User: The target is a transcriptional regulator from Nitrospira, possibly one domain of it: MEPIIPRDVGLFILKRIDSIAQLEAVLLLRQSPDTWWECKEVADRLYIPEKNCAPILAGLCGQGLLVCVNEQTKPVYRYRPDTGDLREMVDRLAYYYSKHLVPVSNLVHAKARTRIEGFARAFDLTSEE
The starting binder is a nanobody: QVQLQESGGGLVQAGGSLRLSCKASGITSSILFTTWYRQAPGKERELVALIPFDGDTNTVDSVKGRFTISRDNVQNTVYLEMNNLKPEDTAVYYCNAYSLSTSASYWGQGTQVTVSS

This is the structural model for those sequences.
Amino acid sequence: MEPIIPRDVGLFILKRIDSIAQLEAVLLLRQSPDTWWECKEVADRLYIPEKNCAPILAGLCGQGLLVCVNEQTKPVYRYRPDTGDLREMVDRLAYYYSKHLVPVSNLVHAKARTRIEGFARAFDLTSEE
Amino acid sequence: QVQLQESGGGLVQAGGSLRLSCKASGITSSILFTTWYRQAPGKERELVALIPFDGDTNTVDSVKGRFTISRDNVQNTVYLEMNNLKPEDTAVYYCNAYSLSTSASYWGQGTQVTVSS
Repeated sequence: MEPIIPRDVGLFILKRIDSIAQLEAVLLLRQSPDTWWECKEVADRLYIPEKNCAPILAGLCGQGLLVCVNEQTKPVYRYRPDTGDLREMVDRLAYYYSKHLVPVSNLVHAKARTRIEGFARAFDLTSEE
Repeated sequence: QVQLQESGGGLVQAGGSLRLSCKASGITSSILFTTWYRQAPGKERELVALIPFDGDTNTVDSVKGRFTISRDNVQNTVYLEMNNLKPEDTAVYYCNAYSLSTSASYWGQGTQVTVSS
């Protein structure tokens, strides 16, 4: 049985995509690549708190998926993958997310679970499984 | 579907070493990453190390520098090399593999590691 998600897309998600919110953020900005966004605007569109959105956008800038500049003391963000290969990979990610939502979501959750399980167990000695 | 078999556990004195093996069978080409977990008596299962099909490995801070995860693609086996073992490393160790073809994780049955002082 062949995987629905190609292995190179799967590795990209494993390496670069930490949450559904982050995935939704990069794809939102990709839809309007000439638009500059403030963090609050992105947070409002994703229905998440601004405090949770800011590190997502900063991380996407650090990965070379967004560009961040300061405009009158506020950071603004725009979609701009650093390379053509990265742009093509994000285009393929967008395609597979739109066509195969559940498999993509499962992988993002599986990746987040490996970090969350390790982190949660370090702090929550009374949790039940 | 993927099947995993752990081996290499046992009893060892503190400061000793063990190498655990996780041999995969079935549709192994669908594995995106493999993870080692451990569970001590009365404790929650915790992450130890992760190795993707391609790319950098990751180990948790509590075992950093002592444990190394690696893979042999010819044998379809992932290893956990454990050095300078301590009594707090005593646990059942489980491997887990995530399959892209089924979008699911598969667990081995576990192997016991006991570190005596």
Where do they meet?

Expert: All structures and binding effects here are computed, not measured. Numbering is sequential along each chain, not an antibody scheme.

In CDR1, binder L32 lies against target G10, L11 and L107, and F33 against target L14. CDR2's F53 covers target R7 and L11. In CDR3, Y98 meets target L107 and A110, while L100 rests on target R7. The framework reaches target E117 and R121.

User: Are L32S, D54F and Y98I together bad news for binding?

Expert: Yes, predicted binding suffers badly, so the start remains the baseline. No reliable pose emerges. Serine removes most of L32's hydrophobic side chain, isoleucine cannot make Y98's hydrogen bond to the target L107 backbone, and phenylalanine enlarges CDR2's D54, which only grazed target L11. Their effects cannot be separated.

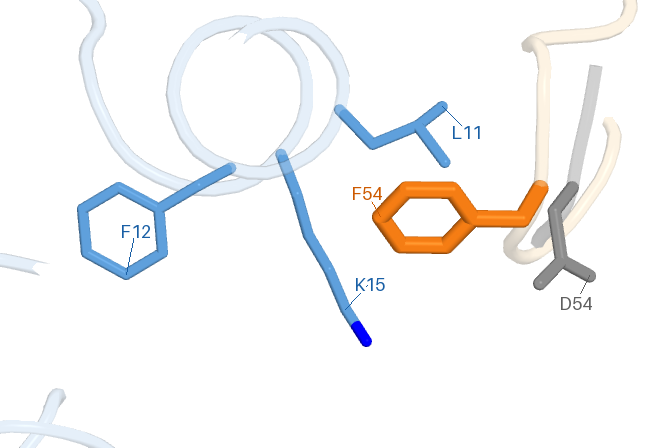
D54F laid onto the earlier pose, with the old side chain gray, the new one orange, and target L11, F12 and K15 blue. Only one of the repeated predictions is pictured each time, with dashes for its possible hydrogen bonds; only those that persist from model to model count as bonds in the text.

User: Evaluate S29D, F53L and S103A: better binder, worse binder, or equivalent?

Expert: A better binder, as predicted, and the new baseline. In CDR1, D29 keeps serine's backbone hydrogen bond to target R7. L53 retains target R7 but leaves L11. In CDR3, S103 leaned on target N106, whereas A103 makes a backbone hydrogen bond to it and touches target P103. Binder Y98 also gains N106. This trial alone cannot apportion credit.

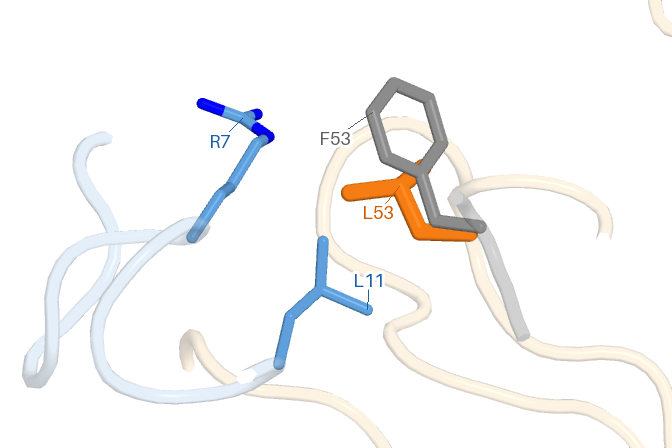
F53L beside target R7 and L11.

User: Would D29S, Y98M and A103I make the binder better?

Expert: Probably not; it looks far worse in the predictions, with no dependable placement. D29S restores the original serine. Methionine removes Y98's ring from target N106, L107 and A110, and isoleucine may crowd target P103, though neither is tested alone.

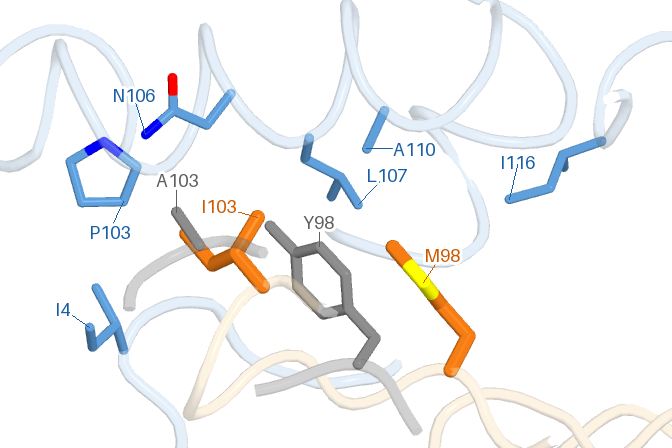
Y98M and A103I near target P103, N106, L107 and A110.

User: Does L53F disrupt the binder's association with the target?

Expert: Yes, modelled association weakens, so L53 stays. Phenylalanine adds target L11 to the R7 contact, but binder D54 loses L11, and binder D54 and D56 lose their baseline salt bridges to target K15. The smaller leucine may let its CDR2 neighbours settle better.

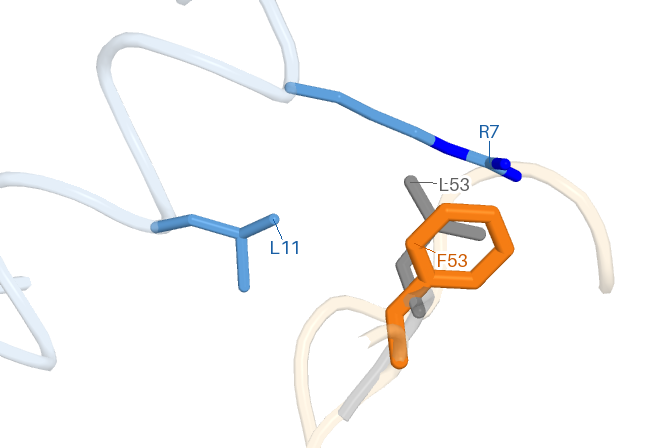
L53F beside target R7 and L11.

User: Real talk, is L32F bad news for binding?

Expert: Yes, expected binding drops sharply. Baseline L32 nestles among target G10, L11, L14 and L107, while F32 yields no trustworthy pose. Glycine leaves a hollow on a helix, and this one probably fits leucine but not a rigid ring.

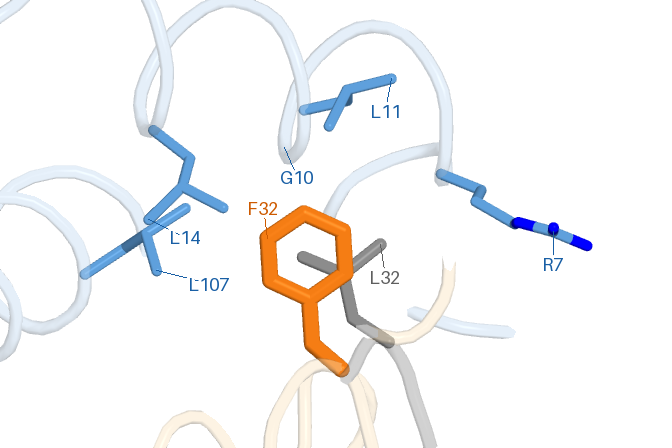
L32F among target G10, L11, L14 and L107.

User: Evaluate I27L, L53K and S105Y: better, worse, or equivalent?

Expert: Far worse, by prediction, and the complex cannot be placed confidently. CDR1's I27 only brushed target M1, and CDR3's S105 only brushed target A110 and R113. Lysine would put positive charge where L53 met target R7, also positive. Repulsion is plausible, but so is crowding by the tyrosine.

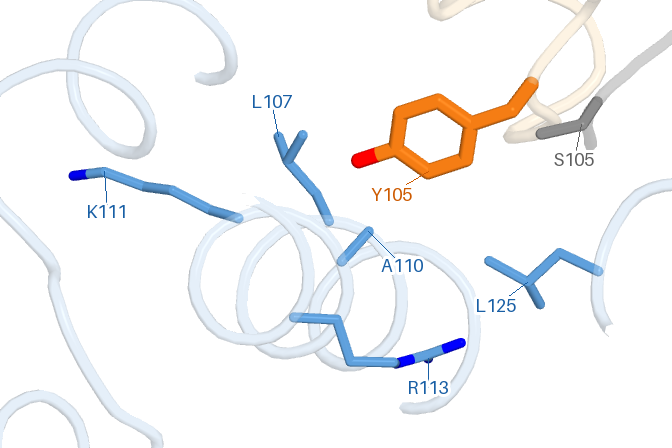
S105Y near target A110, K111 and R113.

User: Would L100K improve the binder?

Expert: Probably not; computed binding looks much worse. Binder L100 pairs its backbone with target I4 and lies along R7, whereas K100 gives no convincing pose. A positive charge likely suits that arginine poorly.

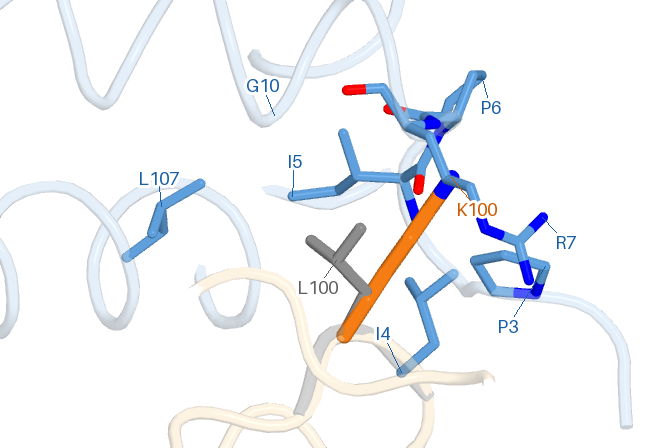
L100K laid onto the earlier pose, near target I4, I5 and R7.

User: Do S30Q, S101V and A103T disrupt association?

Expert: No, predicted association is about the same, and the baseline stays. CDR1's S30 hardly reached target R7, while Q30 hydrogen-bonds to it and touches target P3. CDR3's V101 meets target M1, as serine did. T103 keeps alanine's contacts and adds a hydrogen bond to target N106. Such bonds may merely replace ones to water.

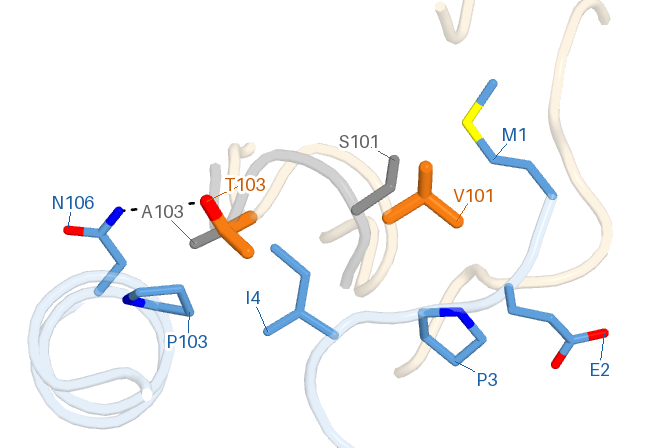
A103T and S101V near target M1, P3, P103 and N106.

User: Are L50E, Y98H and T102Q bad news?

Expert: Yes, modelled binding suffers greatly, and the pose shifts. CDR2's L50 rested on target T114, but E50 only skims T114 and L14. H98 keeps tyrosine's packing without its hydrogen bond. CDR3 position 102 has no stable contact either way. Putting charge at a hydrophobic contact could be costly, but L50E is not isolated.

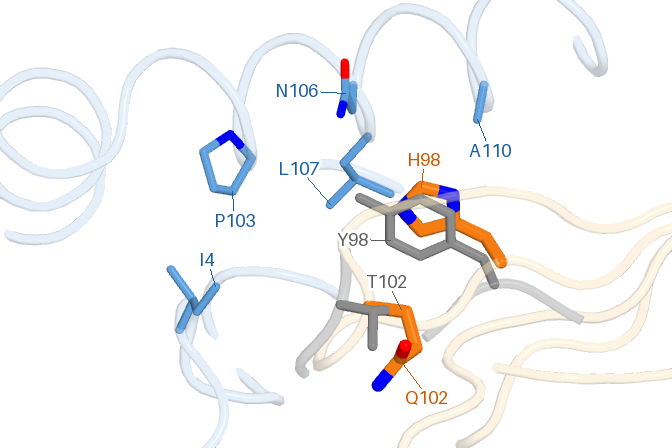
Y98H and T102Q near target P103, N106, L107 and A110.

User: Evaluate D54E: better, worse, or equivalent?

Expert: A much worse binder, in the prediction. E54 still touches target L11 but loses the K15 salt bridge, as does binder D56. In the shifted pose, binder Y98 loses its packing and A103 its backbone bond with target N106, although L100 gains target I5. The charge is unchanged, so the extra length is the likely problem.

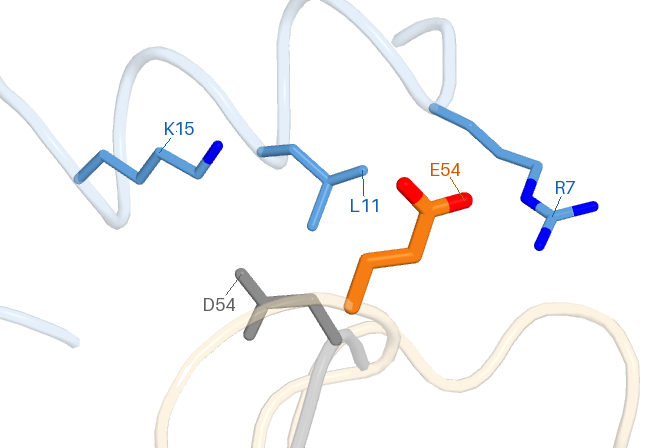
D54E beside target R7, L11 and K15.

User: Would L100F make the binder better?

Expert: Probably not; predicted binding looks far worse. Leucine met target I4 and R7. F100 instead meets target I5, R7, G10, L11, L14 and L107 in a different pose, including the patch binder L32 occupied. The ring may favor a poorer overall arrangement.

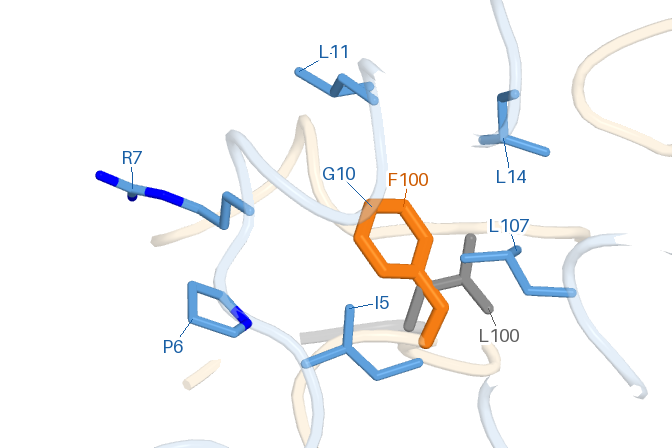
L100F with the old binder laid onto the new pose, near target I5, R7, G10, L11, L14 and L107.

User: Does Y98H alone disrupt association?

Expert: No, computed association is roughly unaffected, and the baseline stays. H98 still lies against target N106, L107 and A110, without the bond to L107's backbone. The pose shifts: binder L50 gains target I116 and F119, and binder N58 gains I116, while D29's bond to target R7 and the K15 salt bridges disappear. The earlier triple's decline therefore probably involved L50E or T102Q.

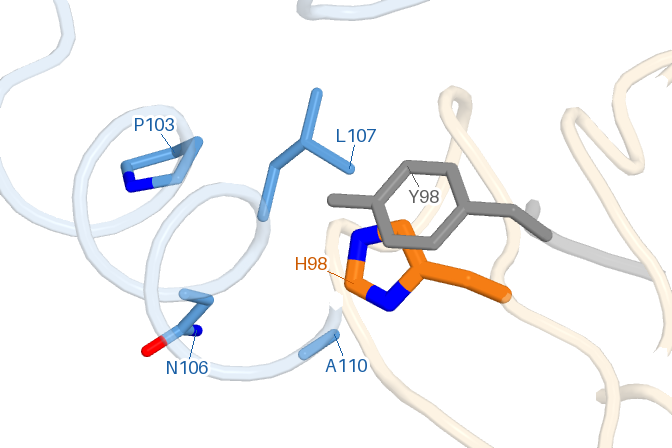
Y98H beside target P103, N106, L107 and A110.

User: Real talk, is D54W bad news for binding?

Expert: Yes, expected binding suffers severely. Aspartate met target L11 and K15. Tryptophan sits against target I5, P6, R7, G10, L14, L107 and F123 in another pose altogether. As with L100F, a well-surrounded aromatic residue need not improve the whole interface.

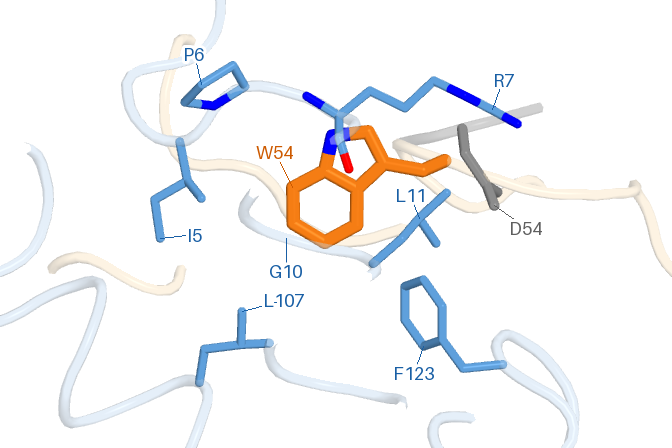
D54W with the old binder laid onto the new pose, near target I5, P6, R7, G10, L107 and F123.

User: Evaluate Y98F: better, worse, or equivalent?

Expert: A better binder by prediction, and the new baseline. F98 keeps target N106, L107 and A110 but drops the hydroxyl and its hydrogen bond. The pose shifts, the salt bridges to target K15 go, and binder L100 gains packing and a backbone-to-backbone bond with target I5. Histidine also lost the hydrogen bond without improving, so the nonpolar ring probably matters.

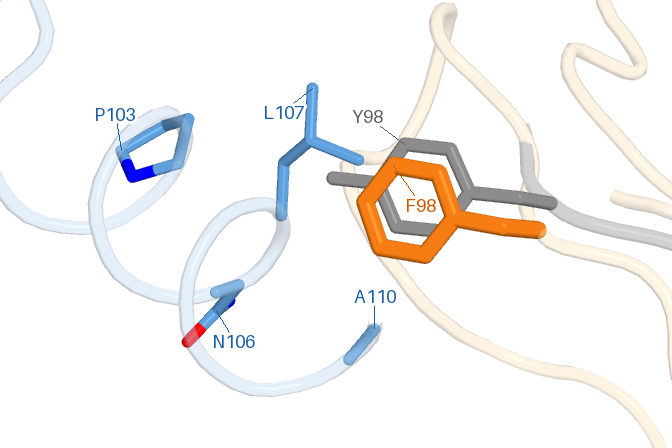
Y98F beside target P103, N106, L107 and A110.

User: Would S105T make the binder better?

Expert: Probably not; modelled binding looks unchanged, so S105 stays. Both side chains only graze target A110, leaving the added methyl little to do.

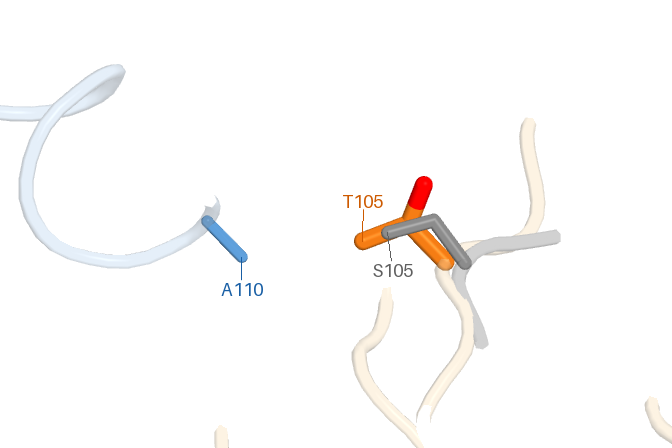
S105T beside target A110.

User: Which design is best overall?

Expert: The one carrying S29D, F53L, Y98F and S103A, predicted to bind far better than the start: QVQLQESGGGLVQAGGSLRLSCKASGITDSILFTTWYRQAPGKERELVALIPLDGDTNTVDSVKGRFTISRDNVQNTVYLEMNNLKPEDTAVYYCNAFSLSTAASYWGQGTQVTVSS

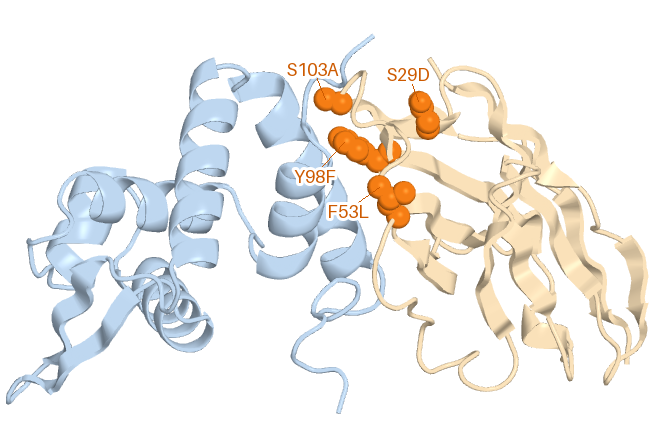
The final complex, with the target pale blue, the binder pale orange and the changed side chains as orange spheres.

User: What does this target want from a binder?

Expert: The predictions favor closely fitted hydrophobic side chains, supported by backbone hydrogen bonds. They prefer leucine at binder 32 over target G10, L11, L14 and L107, phenylalanine at 98 against target N106, L107 and A110, and leucines at 53 and 100 along target R7. L100's backbone also pairs with target I4 and I5. Binder 54 does better as aspartate than as glutamate or tryptophan, although its salt bridge appears dispensable.

Binder D29 and A103 supply backbone bonds, but neither mutation's benefit is isolated. Binder F33 covers target L14 and A110, and binder L47 and N58 meet target F119, with no alternatives tested.

The predictions discourage aromatic bulk at binder 32, 53, 54 and 100, and lysine at 100. Extra contacts at one residue are no gain if the rest of the interface fits less well.